The target was a thioesterase domain-containing protein from a Dehalococcoidia bacterium.

Target sequence: MTVPDLETWRAGWDAPDQQRLGVRPVTIAPSYAAVAIDLPYGDERDGDPLFATSALTYVADVVALSAVRAHLDEERELPNGTMSLHLDFIEAPTTTVTVEARVVAQNESEALVDLIGCEAGGRMVLRGLASFSVRQKTPVGAK

Starting nanobody, numbered sequentially along the chain: QVQLQESGGGLVQPGGSLRLSCAASGTIVRNVPMGWYRQAPGKERELVASIFVLGGIKYAESVEGRFTISRDNVKNTLYLQMNSLKPEDTAMYYCRDYTSNSWGQGTQVTVSS

All structures and binding outcomes here were predicted by computer, and none was measured.

The p.Ile28Leu mutant was expected to bind more weakly than the starting nanobody. In CDR1, Ile28 had rested against target Gly122 and shared a backbone hydrogen bond with Gly121. Leucine gave no reliable pose, so the contacts could not explain why moving a side-chain branch mattered.

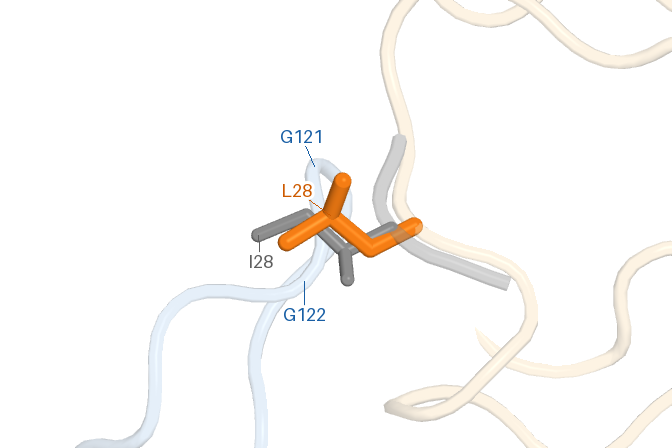
The p.Ile28Leu site, with the old side chain gray, the new one orange, and target Gly121 and Gly122 blue. In every panel, a dashed line is a polar contact in that particular model; the discussion ignores those that don't recur across predictions.

Introducing p.Phe52Tyr into the starting design brought a steep decline in predicted binding. The CDR2 phenylalanine had lain against target Thr27, Tyr32 and Glu100. With a hydroxyl added, the nanobody could not be placed confidently, perhaps because the polar group was hard to accommodate in this background.

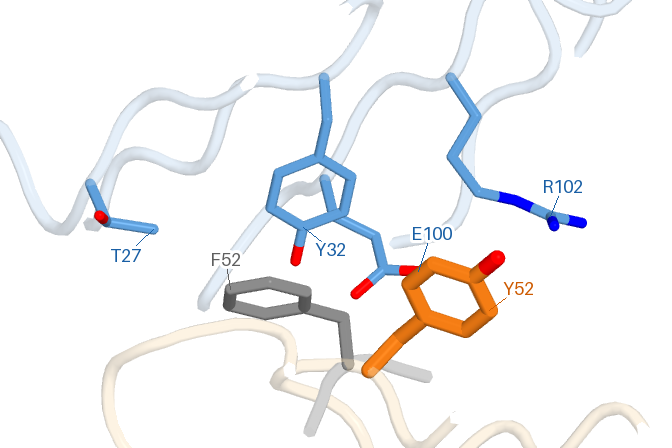
The p.Phe52Tyr mutation beside target Thr27, Tyr32, Glu100 and Arg102.

The combination p.Ile28Leu + p.Phe52Tyr + p.Gly56Tyr was highly favorable for modelled binding and became the current lead. Where Gly56 had made no steady contact, Tyr56 reached target Ala29 and Tyr32, and binder Leu54 now met that tyrosine too. Tyr52 added target Val26 and Ala34, while Leu28 kept target Gly122 but lost the backbone bond. Since the other two mutations had each hurt alone, the new ring at 56 probably drove the gain, though it was not tested separately.

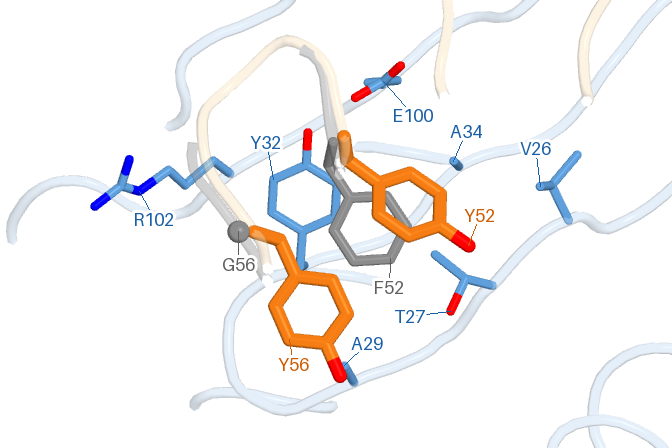
The p.Phe52Tyr + p.Gly56Tyr sites among target Val26, Thr27, Ala29, Tyr32 and Ala34.

The p.Tyr56Ile mutant was predicted to bind far worse than the current lead. No convincing pose remained, suggesting that a branched aliphatic group could not replace the flat ring against target Ala29 and Tyr32.

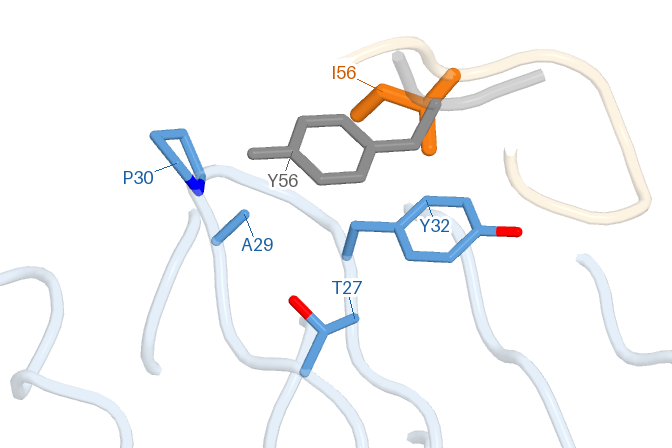
The p.Tyr56Ile mutant laid onto the earlier pose, near target Ala29 and Tyr32.

Introducing p.Gly26Ala + p.Tyr52Asp + p.Leu54Tyr sharply lowered computed binding and left the pose uncertain. Gly26 had only grazed target Gly121, but Leu54 had nestled among target Tyr32, Glu100 to Arg102, and Asp114 to Ile116. Tyrosine may have overfilled that space, and Asp52 would have traded a ring for a negative charge near target Glu100. Neither effect was isolated.

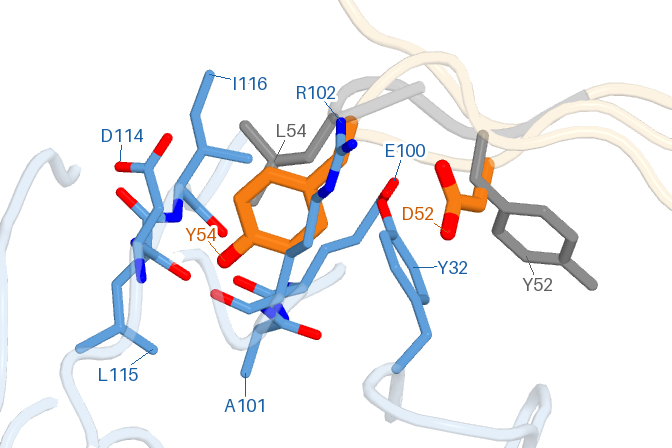
The p.Tyr52Asp + p.Leu54Tyr sites superimposed on the earlier pose, with target Tyr32, Glu100, Arg102 and Ile116.

With p.Asn31Arg + p.Leu54Ile + p.Thr99Asn, the predicted hold on the target was much looser, and no dependable pose emerged. Asn31 had hydrogen-bonded to the backbone of target Gly122, and Thr99 in CDR3 to target Thr98. With Leu54 also reshaped, all three loops had changed, so the blame could not be assigned.

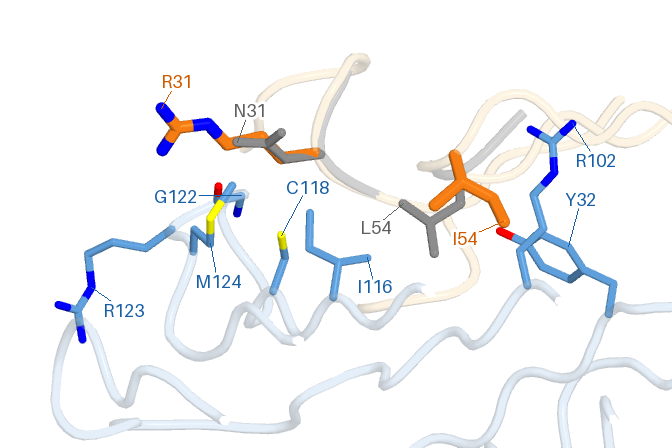
The p.Asn31Arg + p.Leu54Ile sites laid onto the earlier pose, with target Tyr32, Ile116, Cys118 and Gly122.

The p.Asn101Asp mutant was expected to bind more strongly and became the current lead. Neither side chain at this CDR3 position touched the target steadily, so direct contacts did not explain the gain. Longer-range attraction to target Arg24 was one possibility.

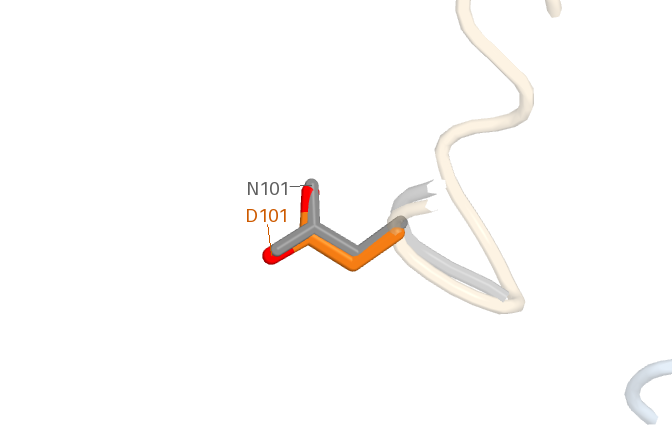
The p.Asn101Asp site, with no target residue close enough to draw.

Making p.Tyr56Pro produced a large drop in predicted binding. Proline still touched target Ala29 and Tyr32, but binder Tyr52 lost its packing against target Val26, Ala34 and Glu100. New hydrogen bonds, from the binder's Leu54 and Gly55 backbone to target Glu100 and from its Lys58 to target Thr27, did not compensate. Proline's constrained backbone may have reshaped CDR2.

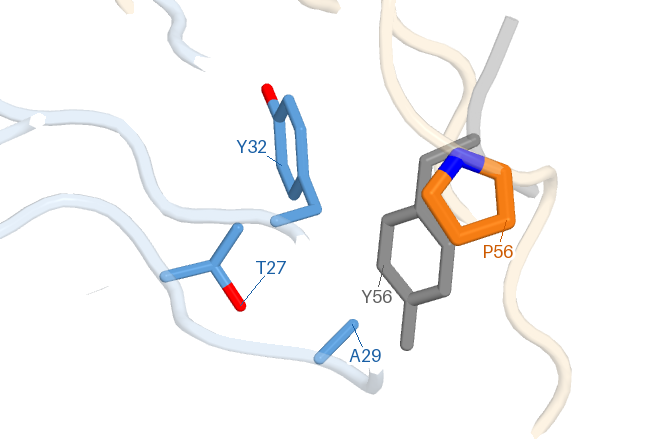
The p.Tyr56Pro mutation beside target Thr27, Ala29 and Tyr32.

The p.Tyr56Lys mutation was strongly unfavorable for modelled binding and yielded no trustworthy pose. A flexible, charged chain apparently could not stand in for the ring against target Ala29 and Tyr32. Together with isoleucine and proline, this pointed to a preference for an aromatic face.

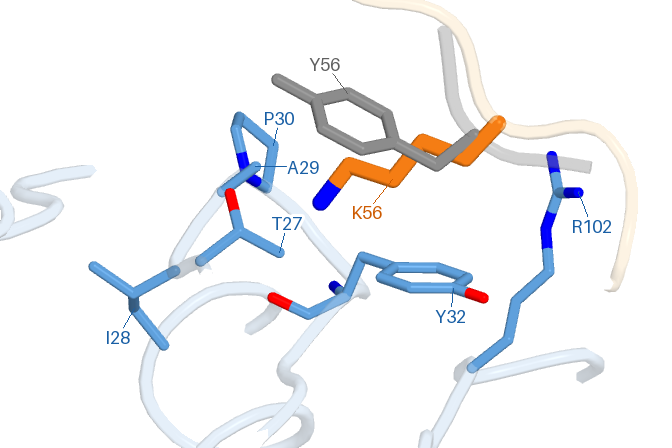
The p.Tyr56Lys mutant superimposed on the earlier pose, near target Ala29, Tyr32 and Arg102.

The p.Leu28Thr + p.Val32Leu + p.Tyr52Phe mutant was predicted to bind better and took over as the current lead. Val32 had only brushed target Glu119 and Gly122, whereas the longer leucine settled against target Ala120. Thr28 made little contact, but its neighbor, binder Thr27, gained hydrogen bonds to the target backbone at Ala120 and Gly122. Phe52 kept all the tyrosine's packing partners, and Leu54 gained a backbone bond to target Glu100. A better seated CDR1 seemed plausible, though no single mutation could be credited.

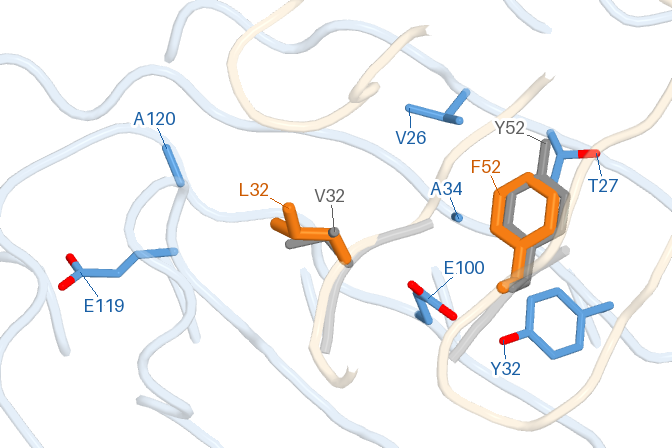
The p.Val32Leu + p.Tyr52Phe sites with target Val26, Tyr32, Glu100, Glu119 and Ala120.

Introducing p.Asn31Tyr left computed binding about the same, and it was not kept. The ring stayed against target Cys118 and Gly122 and reached Met124, while binder Thr28 packed more closely against target Gly122. The asparagine's hydrogen bond to that glycine was lost, perhaps cancelling the added packing.

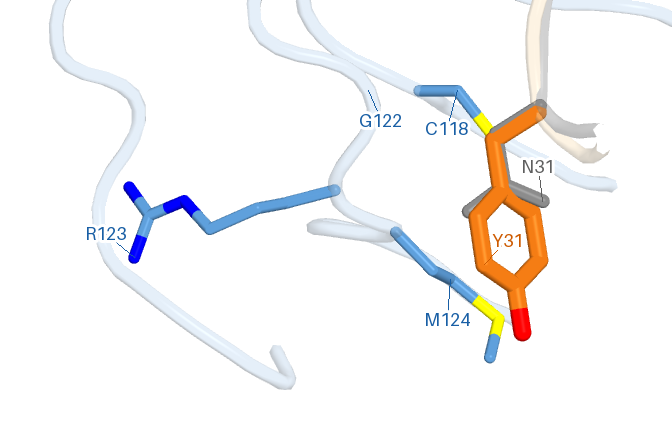
The p.Asn31Tyr mutation beside target Cys118, Gly122 and Met124.

The mutations p.Gly26Leu + p.Gly55Leu + p.Tyr98Leu left the predicted grip far looser, without a reliable pose. Gly26 had skimmed target Ala120 and Gly121, and Gly55 target Tyr32 and Arg102, while binder Tyr98 had leaned on target Val26. Crowding at either glycine site or loss of the ring could have been responsible.

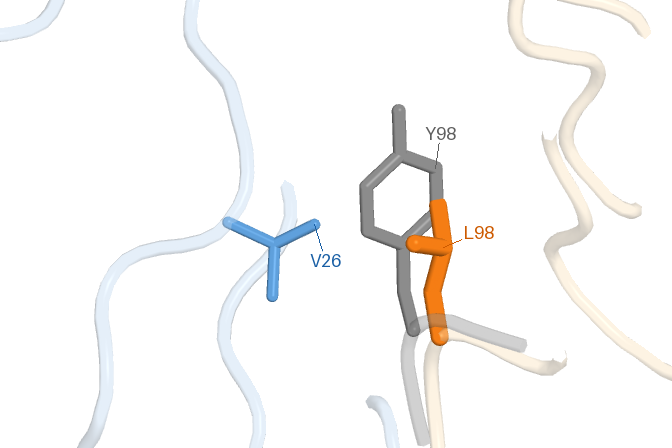
The p.Tyr98Leu mutation beside target Val26.

The p.Leu32Val + p.Phe52Tyr + p.Asp101Asn mutant was expected to bind more weakly than the current lead. Packing at 52 was unchanged, but Val32 gave up target Ala120, and Asn101 lacked the contact that Asp101 by now made with target Arg24. Binder Thr27 lost its bonds to the target backbone, and Leu54 its bond to target Glu100. A new backbone bond between Thr28 and target Gly121 was apparently too little in return.

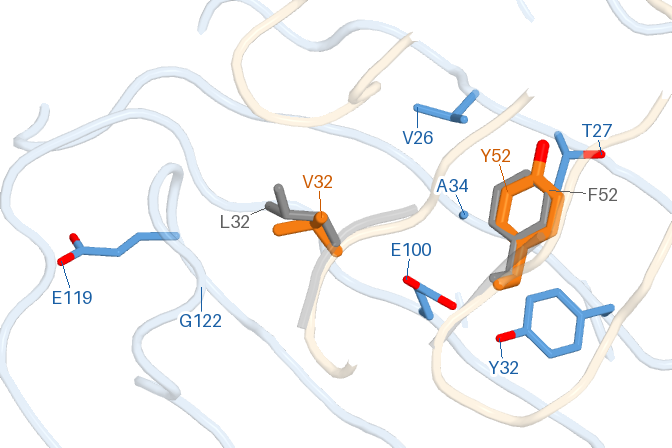
The p.Leu32Val + p.Phe52Tyr sites with target Tyr32, Glu100, Glu119 and Gly122.

Putting in p.Gly26Ser + p.Phe52His + p.Leu54Pro gave a severe decline in modelled binding, and the complex could not be confidently placed. Histidine made the ring facing target Val26, Tyr32 and Ala34 smaller and more polar. Proline removed both Leu54's side chain and its backbone amide hydrogen, where the main chain had bonded to target Tyr32, Glu100 and Arg102. Either seemed a likelier cause than the peripheral serine.

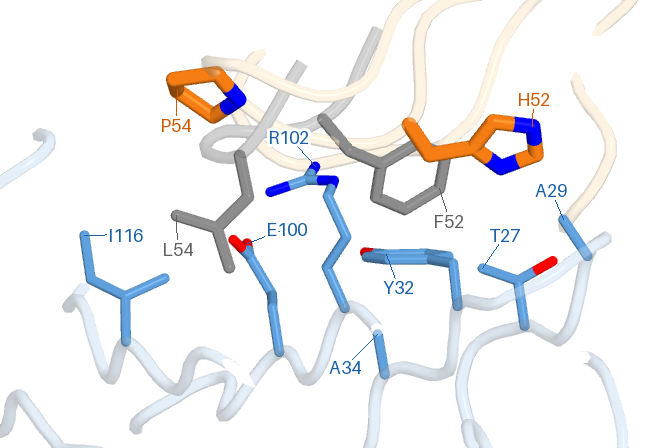
The p.Phe52His + p.Leu54Pro sites among target Tyr32, Ala34, Glu100, Arg102 and Ile116.

The set p.Val29Phe + p.Tyr98Val + p.Asp101Asn was very unfavorable for predicted binding. Position 29 made no steady contact either way. Val98 lost the tyrosine's packing on target Val26 and its backbone bond to target Arg24, and Asn101 also let go of that arginine. Binder Thr27 lost its hydrogen bonds and Pro33 left target Thr98, although Thr28 and Leu32 found new contacts around target Gly121. A weakened CDR3 anchor was a reasonable inference.

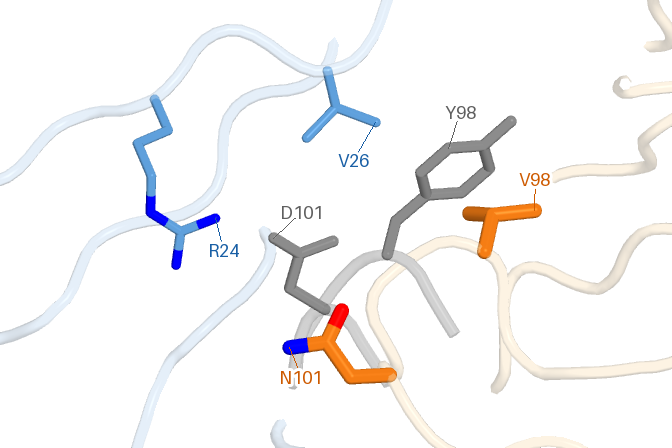
The p.Tyr98Val + p.Asp101Asn sites beside target Arg24 and Val26.

The p.Lys58His mutant was predicted to bind about as well as the current lead and was not carried forward. Neither residue engaged the target steadily, consistent with a CDR2 position outside the main interface.

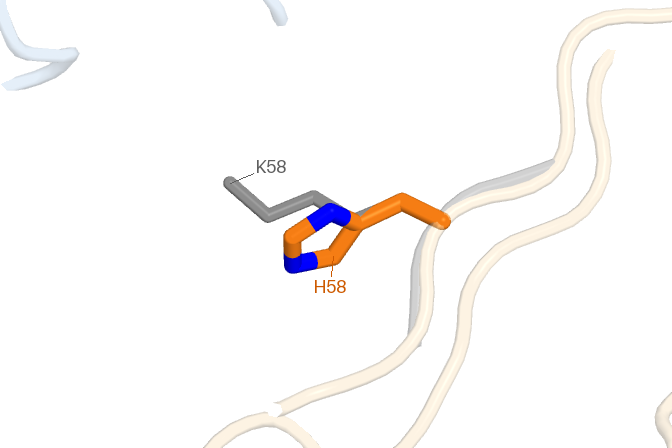
The p.Lys58His site, with no target residue near enough to show.

Introducing p.Leu32Ile + p.Leu54Tyr + p.Tyr56Lys greatly lowered computed binding, and no credible pose remained. Lys56 had already been damaging alone, so losing the ring against target Ala29 and Tyr32 may have sufficed. The costs of altering Leu32 beside target Ala120 and enlarging the closely surrounded Leu54 could not be separated.

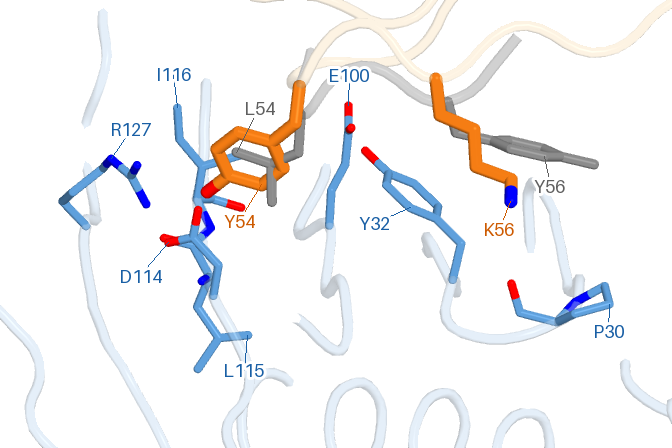
The p.Leu54Tyr + p.Tyr56Lys sites laid onto the earlier pose, with target Pro30, Tyr32, Glu100 and Ile116.

With p.Thr28Tyr + p.Leu54Tyr + p.Asp97Trp, the modelled hold was far looser and the pose unresolved. Thr28 had lightly touched target Gly121 and Gly122, and Asp97 target Ala120, so large rings may have found little room. Tyr54 again accompanied a heavy loss, but had never been tried alone.

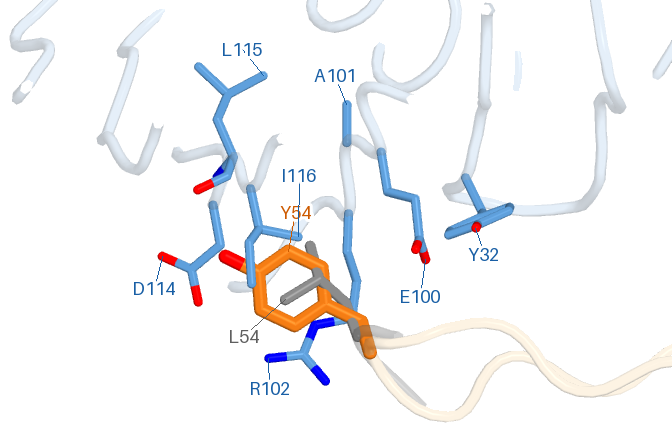
The p.Leu54Tyr mutation among target Tyr32, Glu100, Arg102, Asp114 and Ile116.

The best design overall carried p.Ile28Thr + p.Val32Leu + p.Gly56Tyr + p.Asn101Asp, with position 52 back at phenylalanine. It had a confidently modelled interface and was predicted to bind far better than the start.

Final sequence: QVQLQESGGGLVQPGGSLRLSCAASGTTVRNLPMGWYRQAPGKERELVASIFVLGYIKYAESVEGRFTISRDNVKNTLYLQMNSLKPEDTAMYYCRDYTSDSWGQGTQVTVSS

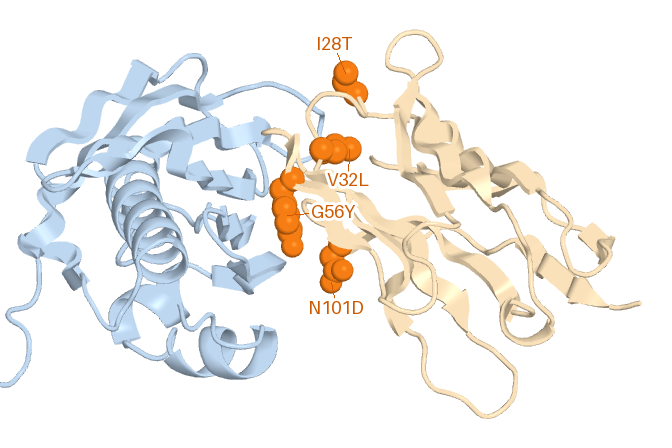
The whole final complex, with the target pale blue, the binder pale orange, and side chains that differ from the start as orange spheres.

Against this target, the predictions favored a hydrophobic CDR2 laid across the strands. The clearest preference was for tyrosine at binder position 56, over target Ala29 and Tyr32. Position 52 suited phenylalanine, with tyrosine tolerated in designs carrying Tyr56. Leu54 combined extensive packing with backbone hydrogen bonds and looked worth preserving, although it was only replaced alongside other mutations. Its neighbor Val53 also engaged target Glu100 and Ile116.

In CDR1, the favored arrangement put leucine at 32 against target Ala120, with small polar side chains at 27 and 31 bonding to the backbone of the same target loop, though 31 also accepted tyrosine. In CDR3, it placed Tyr98 on target Val26, Thr99 on target Thr98, and an acidic residue at 101 near target Arg24. The predictions disfavored isoleucine, proline or lysine at 56, along with combinations that put aspartate or histidine at 52, replaced Leu54, or removed the ring at 98.